# Minibinder variants against the putative regulatory protein SAMN05421659_106152

The target was the putative regulatory protein SAMN05421659_106152 from Eubacteriales.

Target sequence (possibly a single domain): MTQLINIGFGNIVNSDKIVAIIAPDSAPAKRLVQNSKETGNVVDATQGRRTRAVIITDSAHVILSALLPETISGRYKGEDNE

Starting binder: SMSLREFIHKMLDILEETTDIEEAKRLKDELLRIAKEMAEKEENRAAAMMLFDDAEDVANSQLEDLIEKNAQ

Modelled complex:
Amino acid sequence: MTQLINIGFGNIVNSDKIVAIIAPDSAPAKRLVQNSKETGNVVDATQGRRTRAVIITDSAHVILSALLPETISGRYKGEDNE
Amino acid sequence: SMSLREFIHKMLDILEETTDIEEAKRLKDELLRIAKEMAEKEENRAAAMMLFDDAEDVANSQLEDLIEKNAQ
């Protein structure tokens, strides 16, 4: 079932297109982001705040969010609707 | 006549510059209260409250970063 998820500051993603949500701090995550920048495949959704989540899509695009991975995942399927 | 989005960015800047944990906690609570009141008055209240929720997550994350930094 398709769900649209707010990943911060009015940026919305189709949940069916998310492969993984990872923390930005590891060397593999940093390398992925840098490679995606070099190929023009980064979507920066942070509004100038520190990146706290790297969203890997089922395409070549990587999306940067200032929200924590657990905040984004909590919006998925409505598990934390309170 | 500052917009909700402008206020939120100013708030997050202030909190990022604050280095005293107890002052940061007090400022976070006070500034988020003001942002919430602004959001509740917006014509598109649902969109404004989502923006407020996003700001709260980032503000809490900035405070946790400060706490973790000082514990090392």

All structures and changes in binding described here were predicted by computer, and none was measured in an experiment.

## The binder's contact face on helices 1 and 3

The first variant, Met50Phe, changed a binder residue on helix 3 that lay against target Asn6. It was predicted to bind worse, and the starting design remained the parent. The variant could not be placed reliably on the target, so its contacts were unknown. A rigid ring may have fitted this spot less easily than the flexible methionine.

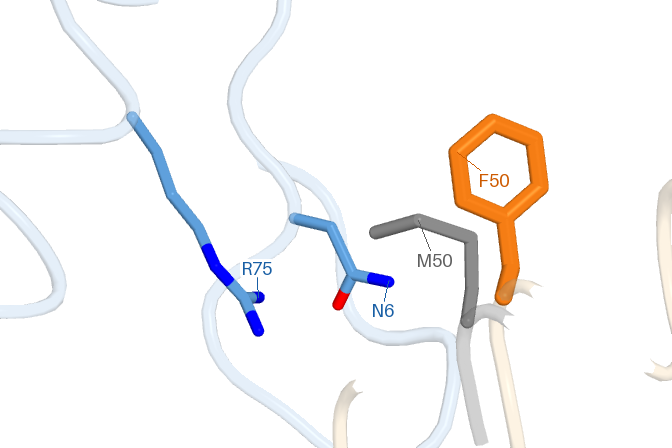
Met50Phe near target Asn6 and Arg75, with the old side chain in gray, the new one in orange and target residues in blue. Throughout, dashed lines are the polar contacts of just the one model drawn; some don't hold up in repeat predictions, and the text doesn't count them.

Leu12Glu put a negative charge on binder helix 1, where the leucine had rested against target Arg49. The result was a large predicted loss, with no dependable model of the complex. Although glutamate can pair with arginine, this position probably needed a nonpolar surface to lie along the arginine's carbon chain.

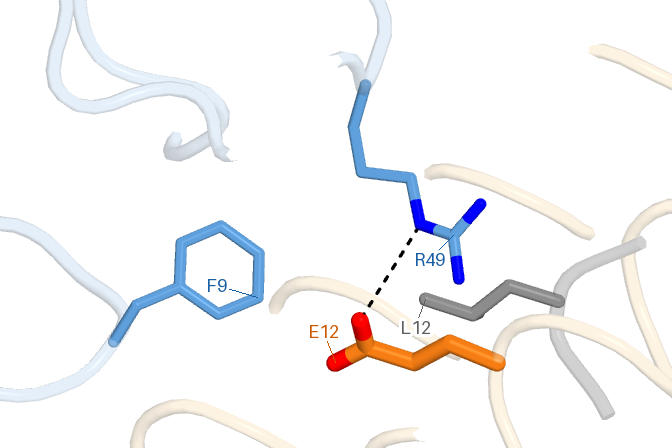
Leu12Glu beside target Phe9 and Arg49.

Asp54Asn removed a charge from helix 3 while keeping the side chain's shape. The aspartate had touched target Gly8 and Phe9, hydrogen-bonded to the backbone of that phenylalanine, and formed a salt bridge with target Arg75. The change was expected to hurt. Asn54 still touched target Phe9 and hydrogen-bonded to target Asn6, but the backbone bond and the salt bridge were gone, and the binder shifted.

In the new placement, binder Asp57 left target Thr71 for Arg75, binder Glu16 paired with target Arg52, and target Phe9 met binder Leu12 instead of Leu51. The charge at position 54 seemed to hold helix 3 in register, and the new salt bridges apparently did not make up for it.

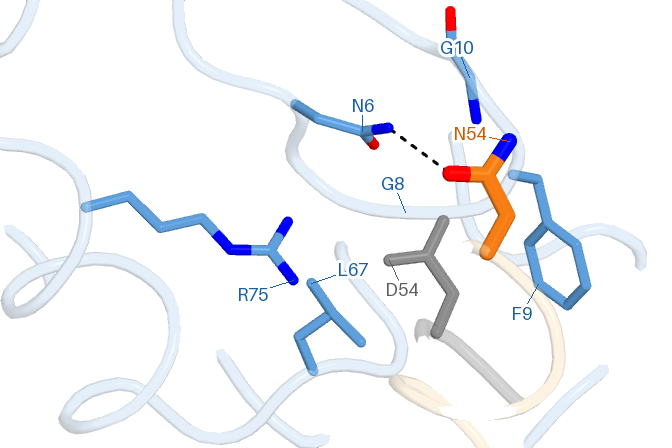
Asp54Asn among target Asn6, Gly8, Phe9, Gly10, Leu67 and Arg75.

Val58Ala shortened a helix 3 side chain that sat against target Phe9 and Ala66. This variant was predicted to bind far worse, and its position on the target was uncertain. Removing two methyl groups likely left a gap in the hydrophobic packing.

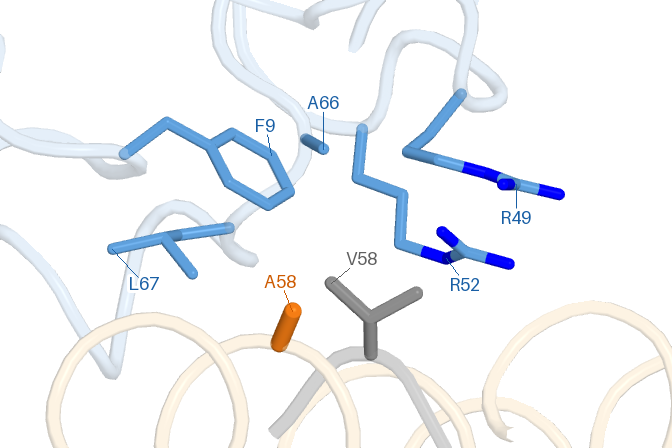
Val58Ala with target Phe9, Arg49, Arg52, Ala66 and Leu67.

Leu51Pro replaced another helix 3 residue in contact with target Phe9. It was predicted to be harmful, so the starting design was still the parent. No trustworthy complex emerged. Proline lacks the backbone NH used in helical hydrogen bonding, and it may have distorted the helix as well as removing the leucine's contact.

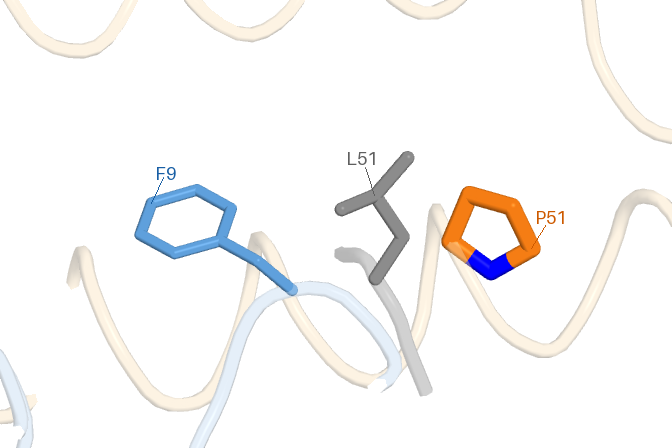
Leu51Pro next to target Phe9.

## Around target Phe9, Arg49 and Thr71

The next variant combined His9Phe and Leu12Phe on helix 1 with Asp57Glu on helix 3. Binder His9 had touched target Gln47 and Arg49 and hydrogen-bonded to the latter, which Leu12 also touched. Binder Asp57 had lain against target Leu67 and Thr71, with hydrogen bonds to Thr71 and the backbone of Leu68. Together the changes gave a large predicted gain, and this variant became the parent.

Both new rings reached target Phe9, while binder Phe9 kept contact with target Gln47 and binder Phe12 with target Arg49. Glu57 held on to target Thr71 alone. An aromatic cluster around the target's phenylalanine was a plausible source of the gain, but this variant could not separate the three changes.

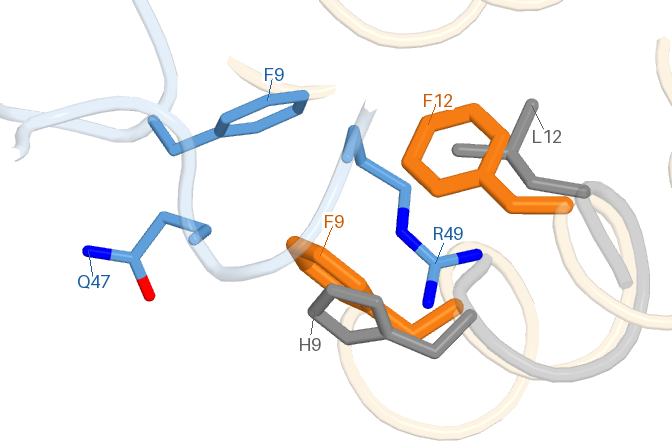
His9Phe and Leu12Phe facing target Phe9, Gln47 and Arg49.

Phe12Gln, Asp54Trp and Glu57Gln were then made together. In the parent, Phe12 touched target Phe9 and Arg49, Glu57 bonded to target Thr71, and Asp54 engaged target Asn6, Gly8, Phe9 and Arg75. The combination was expected to hurt badly, and it yielded no reliable placement. The lost ring, the two lost charges and the bulk of tryptophan at a polar site could each have contributed.

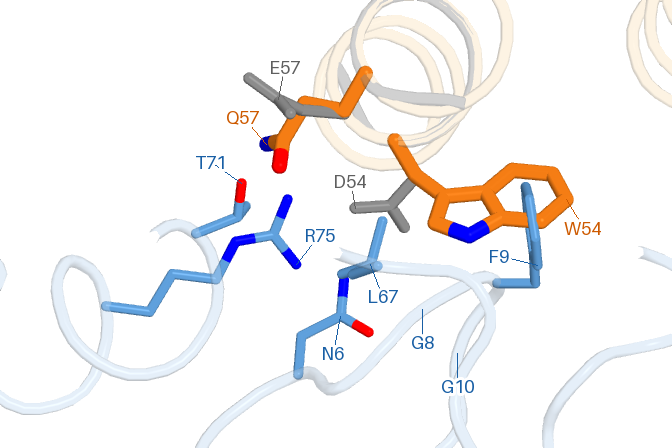
Asp54Trp and Glu57Gln laid onto the parent's pose, with target Asn6, Gly8, Phe9, Thr71 and Arg75 among the residues drawn.

Glu64Arg reversed the charge of a helix 3 residue that had no lasting contact with the target. Predicted binding was about the same, and the change was not kept. The arginine only grazed target Leu68, which suggested that the position lay too near the rim for its charge to matter much.

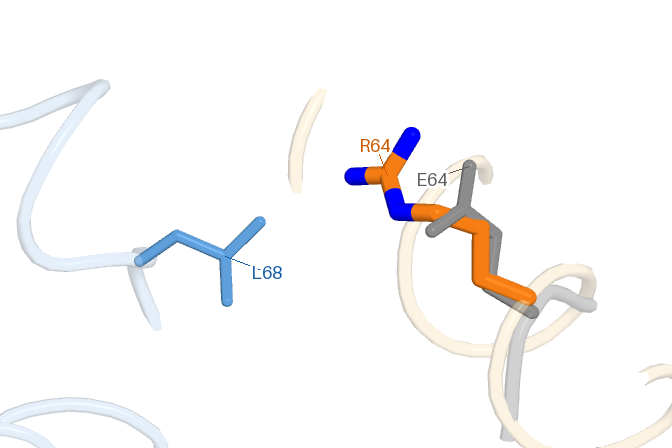
Glu64Arg near target Leu68.

Phe9Leu exchanged the binder ring that touched target Phe9 and Gln47 for a smaller, branched side chain. A large predicted loss followed. The leucine made no consistent contact, and binder Arg5 lost its hydrogen bond to target Gln47, although binder Val58 picked up target Arg49. Being hydrophobic was apparently not enough here without the reach and flat face of the ring.

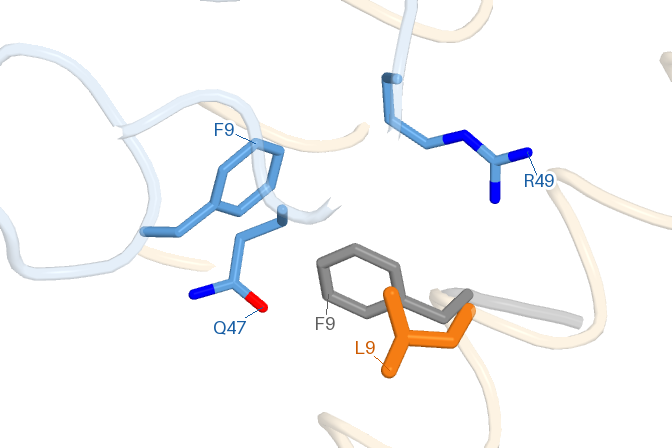
Binder Phe9Leu opposite target Phe9, Gln47 and Arg49.

Glu57Ile placed a nonpolar residue where the binder's glutamate had touched and hydrogen-bonded to target Thr71. The variant was predicted to bind worse than the parent. Isoleucine settled against target Leu67 and Thr71 but could not form the hydrogen bond, and binder Val58 traded target Ala66 for Arg49. A hydrogen-bond acceptor seemed to be worth more here than added nonpolar contact.

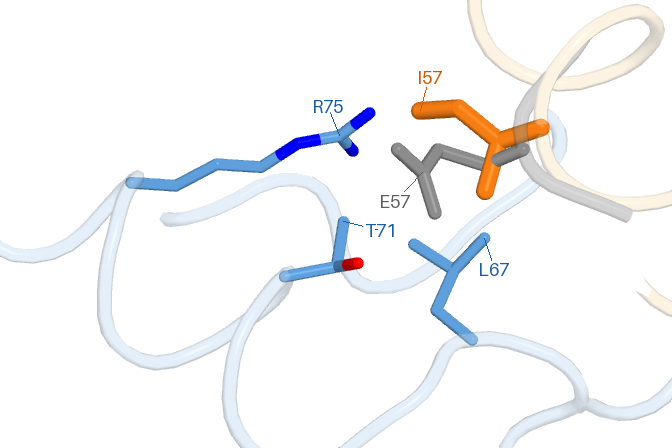
Glu57Ile with target Leu67, Thr71 and Arg75.

## Binder helices 1 and 2

Asp29Ser altered a helix 2 residue that made no regular contact with the target. It was predicted to be harmless but brought no gain, so the parent stood. The serine did not engage the target either, probably because the position was too far from the interface.

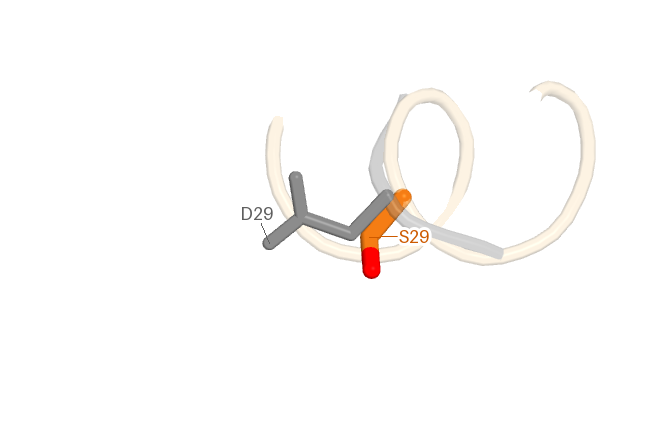
Asp29Ser, with no target residue close enough to be drawn.

Phe12Arg replaced the binder ring lying against target Phe9 and Arg49 with a long, positively charged side chain. The predicted loss was large, and the complex could not be modelled with confidence. Lost packing and repulsion from target Arg49 were both possible causes. Since glutamate had also fared poorly here, the simplest reading was that the site preferred a hydrophobic residue to either charge.

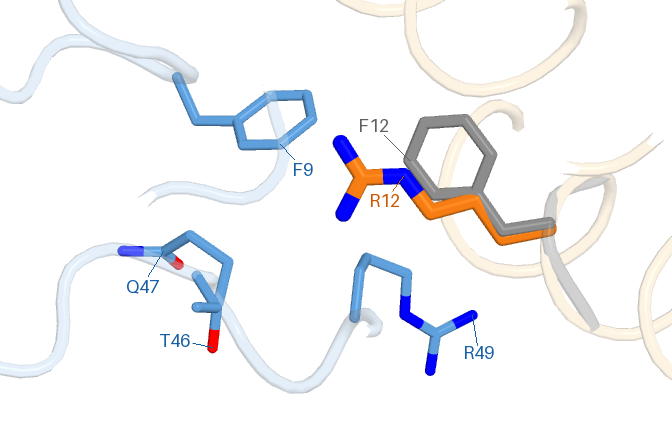
Phe12Arg laid onto the parent's pose, beside target Phe9, Thr46, Gln47 and Arg49.

Phe9Tyr, Phe12Tyr and Glu16Asp made three conservative changes along helix 1. The two binder rings had shared target Phe9 and touched target Gln47 and Arg49 respectively, while Glu16 had formed a salt bridge with that arginine. The set was predicted to be very harmful and gave no dependable structure of the complex. The hydroxyls may have been hard to bury, or the aspartate too short to reach its partner, but no single change could be blamed.

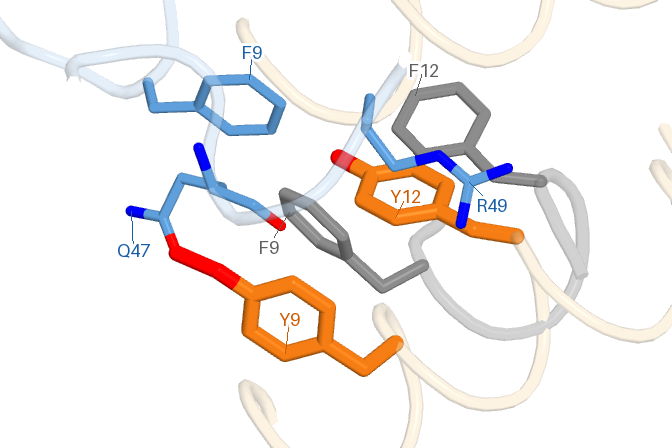
Binder Phe9Tyr and Phe12Tyr with target Phe9, Gln47 and Arg49.

Ile14Thr introduced a smaller, more polar side chain at a helix 1 position with no stable target contact. This variant was predicted to bind better and became the parent. Thr14 also stayed clear of the target, and the salt bridge between binder Glu16 and target Arg49 dropped out. The contacts did not explain the gain.

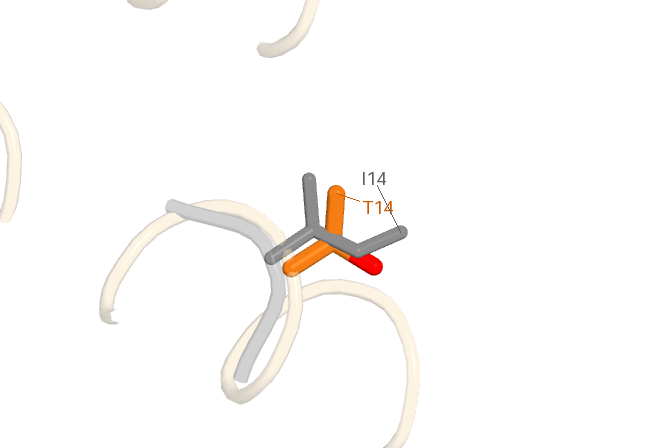
Ile14Thr, with no target residue near enough to appear.

Phe9Tyr was next made alone, adding a hydroxyl to the binder ring that now touched target Phe9, Gln47 and Arg49. It produced a large predicted loss. The tyrosine merely brushed target Phe9 and Gln47, and binder Arg5 lost its bond to Gln47, though binder Glu16 regained its salt bridge with target Arg49. The hydroxyl probably kept the ring from seating. Taken with the leucine variant, this pointed to a site selective for both shape and polarity.

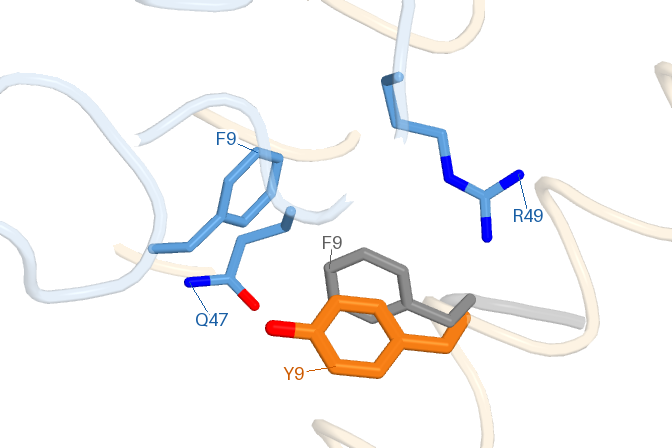
Binder Phe9Tyr alongside target Phe9, Gln47 and Arg49.

## The polar contacts of binder helix 3

Glu57Asp restored the starting residue where the glutamate had touched and hydrogen-bonded to target Thr71. The change was expected to help, and it was carried forward. Aspartate kept those interactions and recovered both the contact with target Leu67 and the hydrogen bond to the backbone of target Leu68. The shorter side chain likely set its carboxylate at a better distance for both bonds. This also suggested that the earlier triple change had owed its gain to one or both phenylalanines.

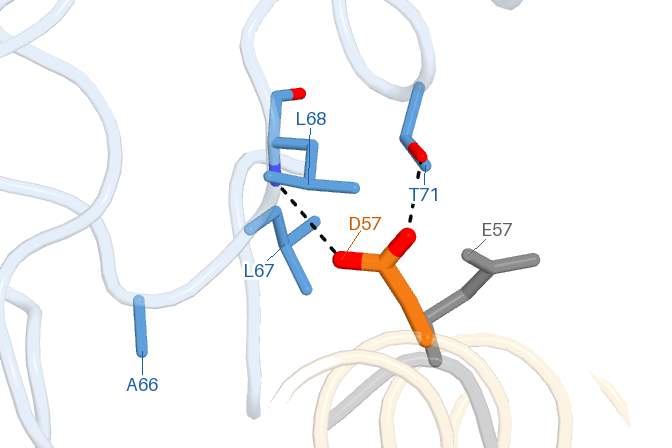
Glu57Asp beside target Ala66, Leu67, Leu68 and Thr71.

Arg5Lys on helix 1 was combined with Asp54Ala and Ala55Gly on helix 3. Binder Arg5 had hydrogen-bonded to target Gln47, and Ala55 had lightly touched target Phe9. Binder Asp54 had held its network with target Asn6, Gly8, Phe9 and Arg75. The variant was predicted to bind much worse, and its placement was unresolved. Loss of the carboxylate would fit the Asp54Asn result, but the shorter lysine or a helix loosened by glycine could also have mattered.

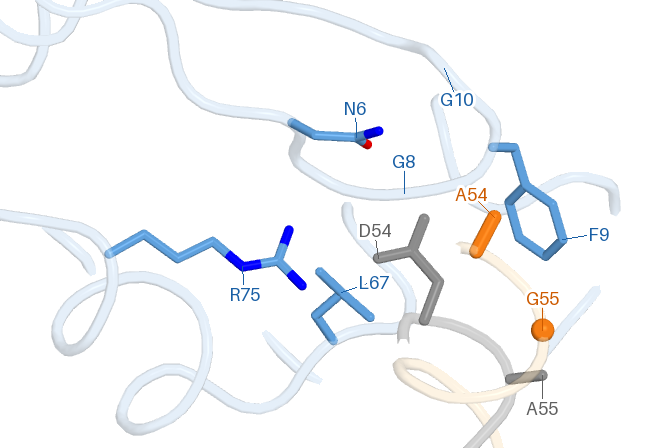
Asp54Ala and Ala55Gly among target Asn6, Gly8, Phe9, Gly10, Leu67 and Arg75.

## The whole interface

The best design carried His9Phe, Leu12Phe and Ile14Thr, with position 57 back at aspartate. It was predicted to bind far better than the starting design, and its interface was modelled with confidence.

Final binder: SMSLREFIFKMFDTLEETTDIEEAKRLKDELLRIAKEMAEKEENRAAAMMLFDDAEDVANSQLEDLIEKNAQ

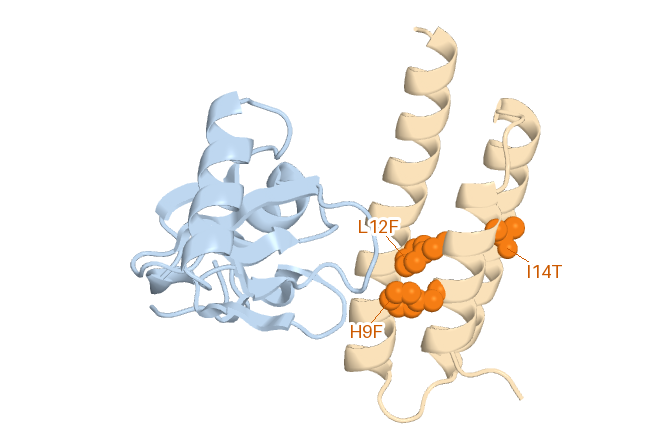
The final complex, with the target in pale blue, the binder in pale orange and the side chains that differ from the start as orange spheres.

The predictions favored a binder that surrounded target Phe9 with hydrophobic side chains: phenylalanines at positions 9 and 12 of helix 1, and Leu51 and Val58 on helix 3. Beside this cluster they favored two aspartates, each bonded to the target's backbone, with Asp54 also reaching target Asn6 and Arg75, and Asp57 reaching target Thr71. Methionine was preferred to phenylalanine at binder position 50, and threonine to isoleucine at 14, the latter for no evident reason.

Further contacts in the final model joined binder Arg5 to target Gln47, binder Asp13 and Glu16 to target Arg49, binder Ser61 to target Arg52, and binder Asp65 to target Arg50 and Arg52, though none of these binder residues was changed on its own. The predictions argued against leucine or tyrosine at binder position 9, either charge at 12, proline at 51, alanine at 58, and giving up the carboxylate at 54 or 57.